Scientist: The target is a TRASH domain-containing protein from the PVC group: MKILQLTAFLALSGSLLFTSSCGEAVSAKPYPLDTCLVSGEKLGEMGAPVVINHEGQEIKFCCKSCLPDFKEDPAKYLKKLTEKKD

The starting binder is an antibody Fv: VH: QVQLQQPGTDLVKPGASVKLSCKASGYTSKFVQIHWVKQRPGQGLEWIGNIALQKGYTNQNEKFKNKATLTVDKSSSTAYMHLSSLTSEDSAVYYCAILGQIDDYWGQGTTLTVSS VL: DIVMTQSQKFMSTSVGDRVSVTCKASQNVNNYLAWYQQKPGQSPKALIYSATKRHSGVPDRFTGSGSGTDFTLTISDVQSEDLTEYFCEQNYSEPWTFGGGTKLEIK

Backbone model:
Amino acid sequence: MKILQLTAFLALSGSLLFTSSCGEAVSAKPYPLDTCLVSGEKLGEMGAPVVINHEGQEIKFCCKSCLPDFKEDPAKYLKKLTEKKD
Amino acid sequence: QVQLQQPGTDLVKPGASVKLSCKASGYTSKFVQIHWVKQRPGQGLEWIGNIALQKGYTNQNEKFKNKATLTVDKSSSTAYMHLSSLTSEDSAVYYCAILGQIDDYWGQGTTLTVSS
Amino acid sequence: DIVMTQSQKFMSTSVGDRVSVTCKASQNVNNYLAWYQQKPGQSPKALIYSATKRHSGVPDRFTGSGSGTDFTLTISDVQSEDLTEYFCEQNYSEPWTFGGGTKLEIK
Repeated sequence: MKILQLTAFLALSGSLLFTSSCGEAVSAKPYPLDTCLVSGEKLGEMGAPVVINHEGQEIKFCCKSCLPDFKEDPAKYLKKLTEKKD
Repeated sequence: QVQLQQPGTDLVKPGASVKLSCKASGYTSKFVQIHWVKQRPGQGLEWIGNIALQKGYTNQNEKFKNKATLTVDKSSSTAYMHLSSLTSEDSAVYYCAILGQIDDYWGQGTTLTVSS
Repeated sequence: DIVMTQSQKFMSTSVGDRVSVTCKASQNVNNYLAWYQQKPGQSPKALIYSATKRHSGVPDRFTGSGSGTDFTLTISDVQSEDLTEYFCEQNYSEPWTFGGGTKLEIK
């Protein structure tokens, strides 16, 4: 997932800039936590985080092995994103 | 306290197969992954892959896809690596490890010798 | 595969000195770089993760620096137990790969 180039979205005239929007960042809500959504482990400590776009929400995991757990029951984990952050 | 127990040595003949074990204890997370690392004498370290101890999901170095098969027995908290069609190039120390936490945990390594 | 290069296989130093071990990645690995120590006959011991962060229990004399492709492990006030081998590793992209190692020896 790429979060990029507001200036590319703000180009109001050239057809060239219109084509750049097709290859650019998906408008996804940023992931708000420093931890894996499934395991709760600190991100980056097990290598580069795994990042997906789930229904317009950026989600991050500590490793690929968390992906199947999330997919089995997304609602179980997504509620962590609506809780108060401390 | 997290511990990883590996047998110290194993001696096998060329063409055979071997199943190396790594028994984990003292961990509390259900998301523990066991990594396998190969070290030949005088050579660097090679990452073989990892396996989720609870559910058995694997991520593996493509270089080892036809050499090593990773499995787990979650009831005994033991990870296994099956090495097939052994040659002298498989003679190495094989480590298991839990990586990427505040503390890393490594087994003592199993020294595998492939010799006629 | 990302190649990790430690250009110095051996480095001479003295107890009390400051020494720096270098590691170069063949392509950008951001900060997903770890350092390990390995004494003869022992398993590796993790020193540094995320290029600059010390693992629990690692003495303050070990400092990691760098990002992207160029990384350094610096040991200040070298102790006799530090005269052993050090490896870098990238965990940015699978397969994870290690440098060839640098052995520190007494001058």

Where does it sit?

Colleague: On the target's loop residues S39, E41, G44 to P49, C62 and C63, and helical residues K64 to C66, P68 and D69. Binder residues carry HC or LC, for heavy or light chain, numbered sequentially along each; the rest are the target's. These structures and outcomes are a model's predictions, plausible but never measured.

Scientist: Call the best design so far the template. Real talk, is LC Y49I bad news for binding?

Colleague: No, predicted binding rises, making this mutant the template. The framework tyrosine rests against E45 and hydrogen-bonds to it. Isoleucine keeps only the packing, so that bond seems dispensable.

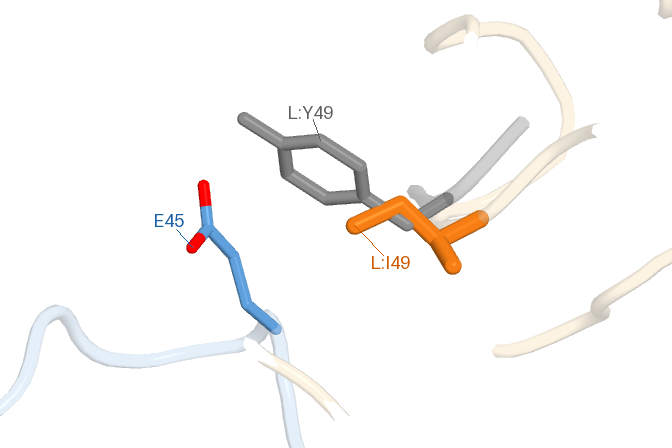
LC Y49I beside E45, with the old side chain gray, the new one orange and the target blue. Here and below, any dashes link polar atoms that lie close in one sampled model; the description keeps to bonds found in a majority of the models.

Scientist: Does HC A52S with LC W96M do anything to binding at all?

Colleague: Yes, it sharply weakens predicted binding, leaving no reliable pose. HC A52 only grazes S65, while LC W96 lies against M46. Losing that broad ring may be the cost, but the replacements aren't separated.

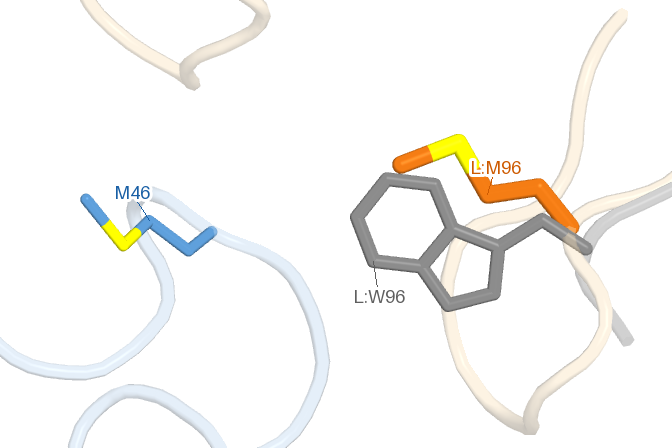
LC W96M beside M46.

Scientist: With HC Y57N and HC N59D, is binding tightened or loosened?

Colleague: Loosened, the model suggests. HC D59 adds a salt bridge to K64. HC N57 hydrogen-bonds to K64's backbone and still meets P68, but loses the tyrosine's packing on S65. Perhaps polar links can't compensate for a ring covering the helix.

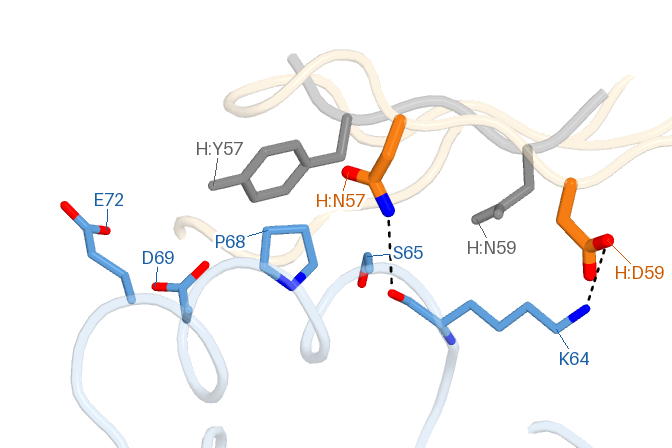
HC Y57N and HC N59D near K64, S65, P68 and D69.

Scientist: Do HC L99F and LC S50I make this a better binder?

Colleague: No, it's predicted to be about the same. HC 99 only brushes M46 either way. LC I50, whose serine barely reached G44, now presses on E45, as do HC Q101 and LC K53. But LC W96 slips off M46, possibly cancelling the gains.

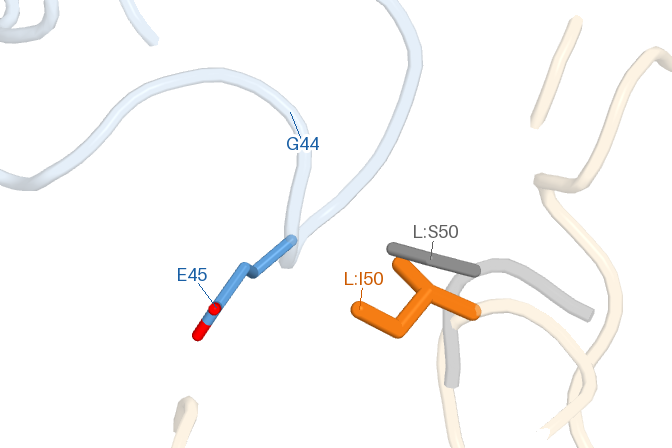
LC S50I near G44 and E45.

Scientist: Is LC E94D bad news?

Colleague: No, it's neutral in the model, so the template stays. The shorter acid stops packing against K64 but keeps their salt bridge, which is presumably what counts.

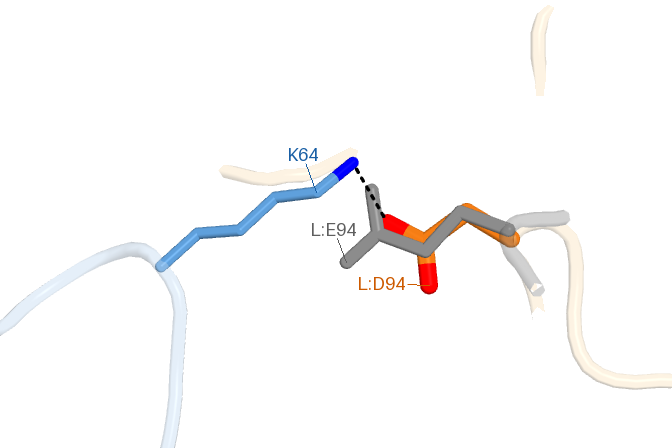
LC E94D beside K64.

Scientist: Does LC Y32V with LC N91W affect binding at all?

Colleague: Yes, predicted binding drops steeply, with no dependable placement. In the template, LC Y32 spreads over G44, G47, A48 and P49, while LC N91 touches G47 and makes a backbone-to-backbone hydrogen bond with A48. Shrinking one or enlarging the other could spoil that fit.

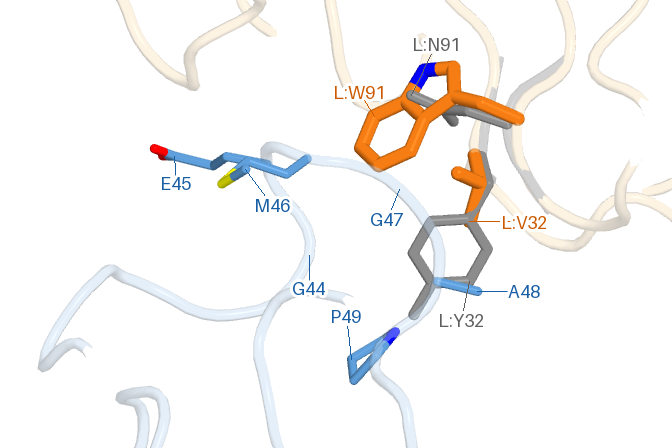
LC Y32V and LC N91W, overlaid on the earlier pose, along G44 to P49.

Scientist: Does HC Y57K tighten or loosen things?

Colleague: It loosens them greatly, going by the prediction, and the pose becomes uncertain. Even with acidic D69 nearby, flexible lysine apparently can't replace a flat ring against S65 and P68. That fits the asparagine mutant too.

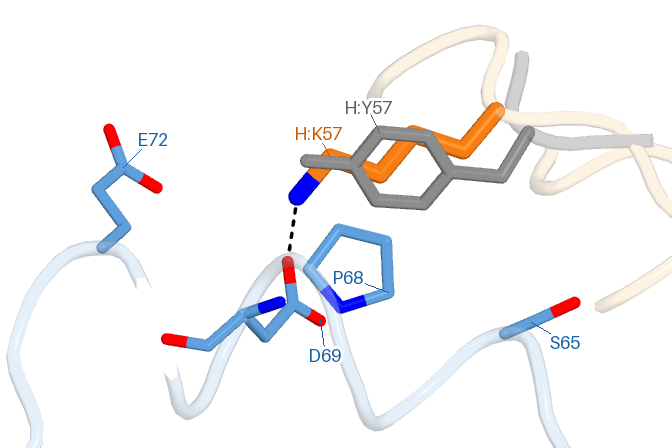
HC Y57K near S65, P68, D69 and E72.

Scientist: Do HC Q101R and LC Y32E make a better binder?

Colleague: No, a far worse one, as modelled, without a trustworthy pose. HC Q101 only skims E41, E45 and M46. Glutamate at LC 32 removes the ring and brings negative charge to an already acidic loop, though arginine may share the blame.

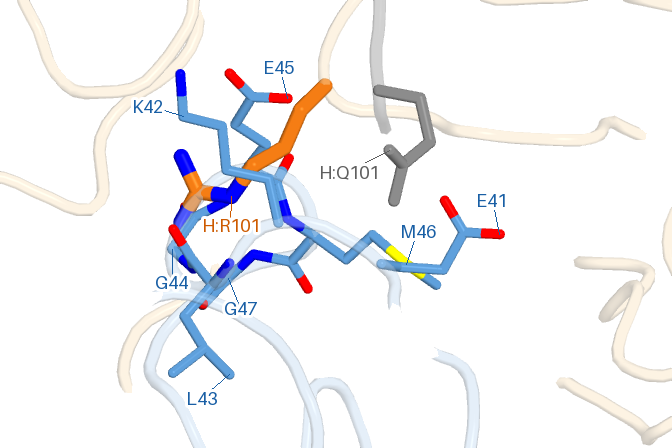
HC Q101R, overlaid on the earlier pose, near E41, E45 and M46.

Scientist: Honestly, is HC F31Q bad news?

Colleague: Yes, predicted binding suffers. Phenylalanine packs against V38 and S39. Glutamine keeps S39, reaches C66 and hydrogen-bonds to D69, but leaves V38. I infer that nonpolar bulk is worth more here than that bond.

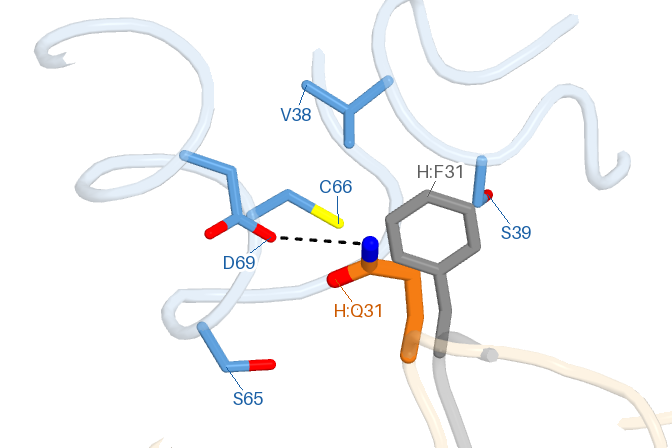
HC F31Q among V38, S39, C66 and D69.

Scientist: Does HC S29V do anything?

Colleague: Yes, it weakens computed binding, and the placement is unsure. Serine barely reaches E41, so the contacts explain little. A hydroxyl may simply suit that acid better than valine's methyl groups do.

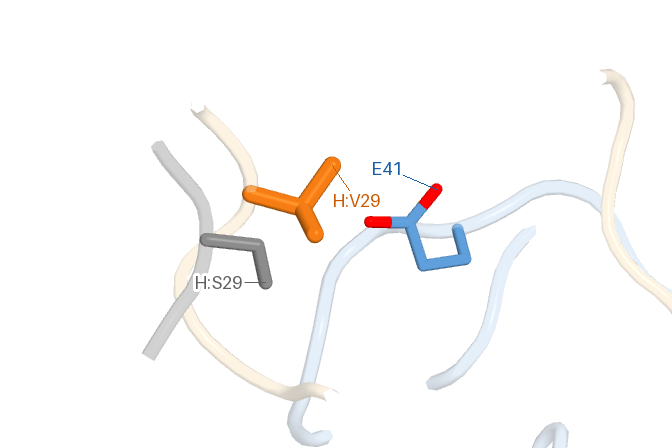
HC S29V, overlaid on the earlier pose, near E41.

Scientist: With HC I102Y, tighter or looser?

Colleague: Seemingly neither, in the model. Isoleucine has no lasting contact with the target. Tyrosine just reaches E41, while LC W96 loses its contact with M46.

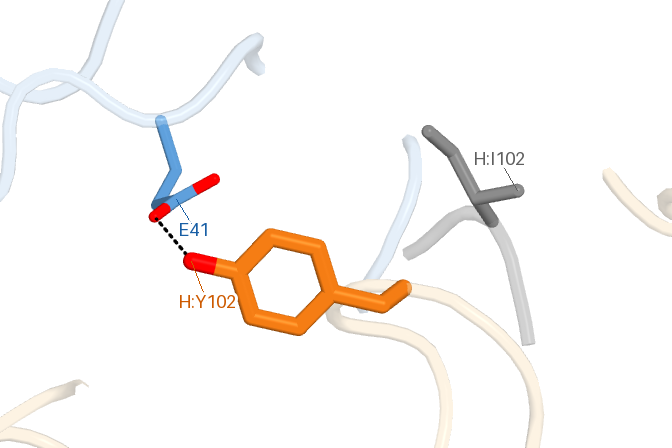
HC I102Y near E41, with the old binder overlaid on the new pose.

Scientist: Does LC Y32V alone improve the binder?

Colleague: No, it's predicted to be much worse, with no convincing pose. So this replacement is damaging even without LC N91W. Glycines leave the loop's backbone exposed, and valine is probably too small to cover it as tyrosine does.

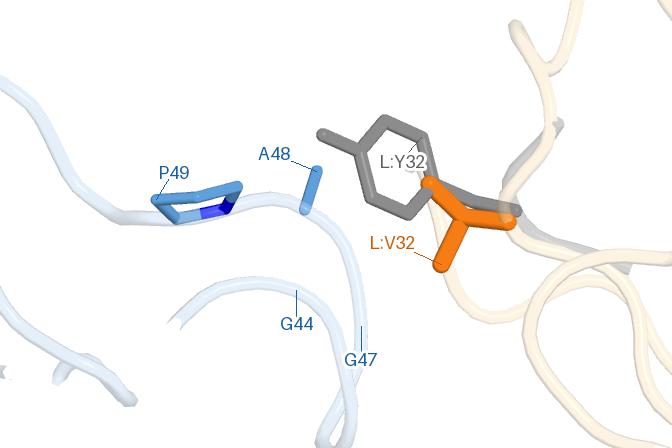
LC Y32V, overlaid on the earlier pose, facing G44, G47, A48 and P49.

Scientist: Is HC Q101H with LC Y32M bad news?

Colleague: Yes, predicted binding suffers badly, and the model can't settle on a pose. Histidine's share is unknown, but every mutant lacking LC Y32 fares this way. Even a long nonpolar chain seems a poor substitute for the ring.

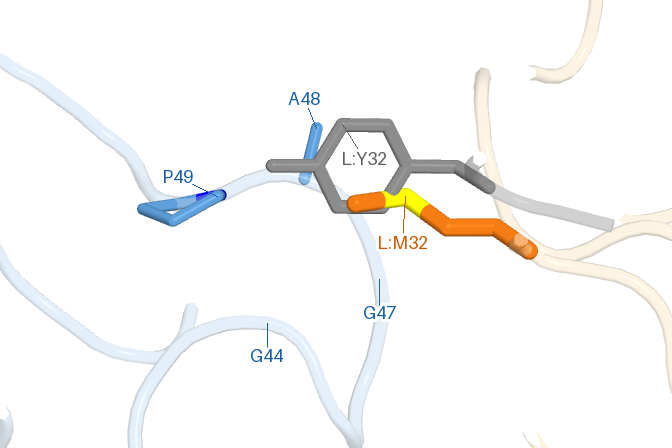
LC Y32M facing G44, G47, A48 and P49.

Scientist: Does LC S50Y change binding at all?

Colleague: Not really, it's predicted to be neutral. Tyrosine merely grazes G44, as serine does, so the extra bulk finds little to hold.

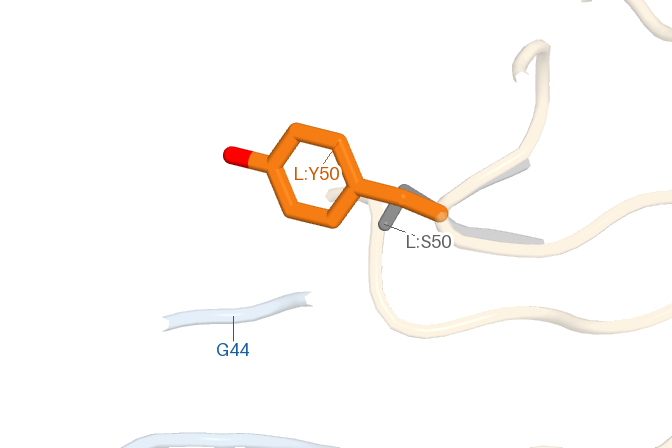
LC S50Y near G44.

Scientist: With HC Q33L, is binding tightened or loosened?

Colleague: Tightened considerably, by the look of the prediction, and this becomes the template. Glutamine touches C63 and hydrogen-bonds to S65. Leucine gives up that bond, keeps C63 and adds M46, while HC F31 shifts from V38 onto C62, C63 and S65. Leucine likely suits those greasy, sulfur-containing side chains better than an amide does.

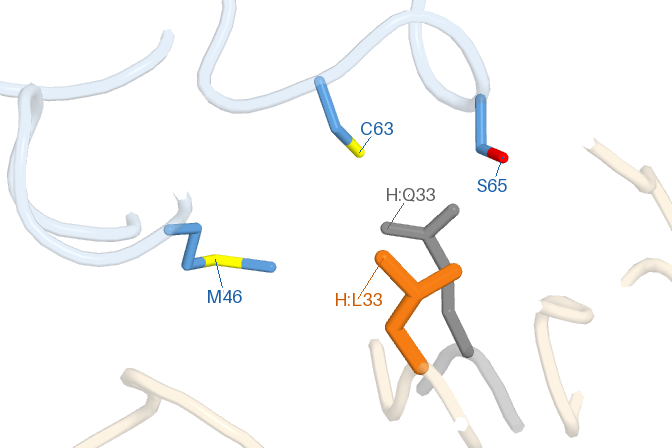
HC Q33L among M46, C63 and S65.

Scientist: Do LC I49M and LC E94D make this a better binder?

Colleague: Yes, predicted binding improves, and both enter the template. Methionine packs on E45 as isoleucine did, and aspartate keeps the K64 salt bridge with less packing. LC E94D was neutral earlier, which points toward methionine, but that was on another template, and the contacts don't explain the gain.

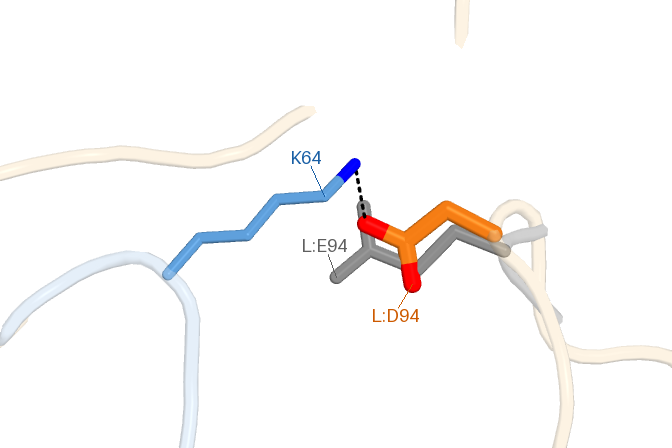
LC E94D beside K64.

Scientist: Real talk, are HC A52L and LC Y92L bad news?

Colleague: No, the prediction is about level, so neither is kept. Before and after, HC 52 only brushes S65, and LC 92 only brushes A48. HC Y57 loses its packing on S65, with little apparent cost.

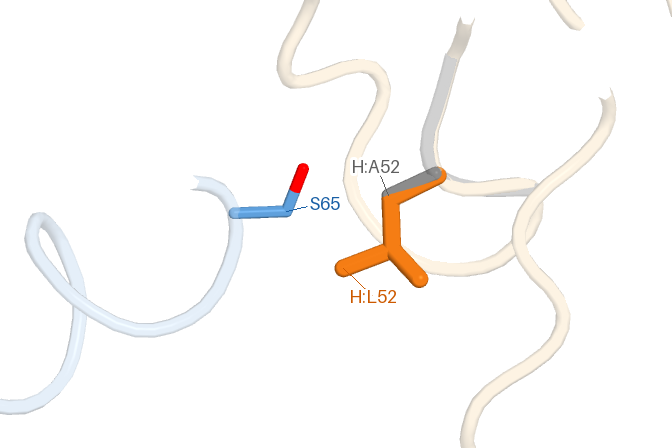
HC A52L near S65.

Scientist: Which design comes out best overall?

Colleague: The one with HC Q33L, LC Y49M and LC E94D, which has a confidently modelled interface and is predicted to bind far better than the start: VH: QVQLQQPGTDLVKPGASVKLSCKASGYTSKFVLIHWVKQRPGQGLEWIGNIALQKGYTNQNEKFKNKATLTVDKSSSTAYMHLSSLTSEDSAVYYCAILGQIDDYWGQGTTLTVSS VL: DIVMTQSQKFMSTSVGDRVSVTCKASQNVNNYLAWYQQKPGQSPKALIMSATKRHSGVPDRFTGSGSGTDFTLTISDVQSEDLTEYFCEQNYSDPWTFGGGTKLEIK

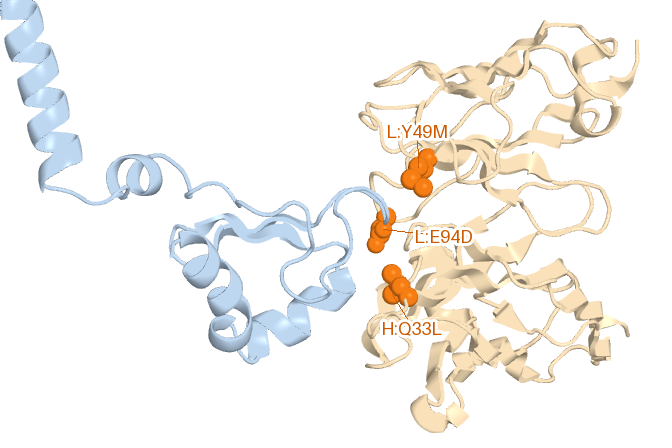
The final complex, with the target pale blue, the binder pale orange and the changed side chains as orange spheres.

Scientist: So what does this target want from a binder?

Colleague: The predictions favor nonpolar packing at the center: leucine at HC 33 against M46 and C63, phenylalanine at HC 31 over S39 and the cysteines, and probably tryptophan at LC 96 against M46. They favor tyrosines on either side, LC Y32 on the glycine-rich loop and HC Y57 on the helix, and a nonpolar chain at LC 49 against E45.

Polar contacts surround these in the final model. Either acid at LC 94 can pair with K64, HC K55 pairs with D69, and LC K53 with E45. HC S29 and HC Q101 hydrogen-bond to E41, and LC N91 holds the backbone of A48.

The predictions argue against giving up the rings at LC 32, HC 57 or HC 31, even for new hydrogen bonds, and against valine at HC 29. Extra bulk at fringe positions such as LC 50 and HC 102 is expected to buy little.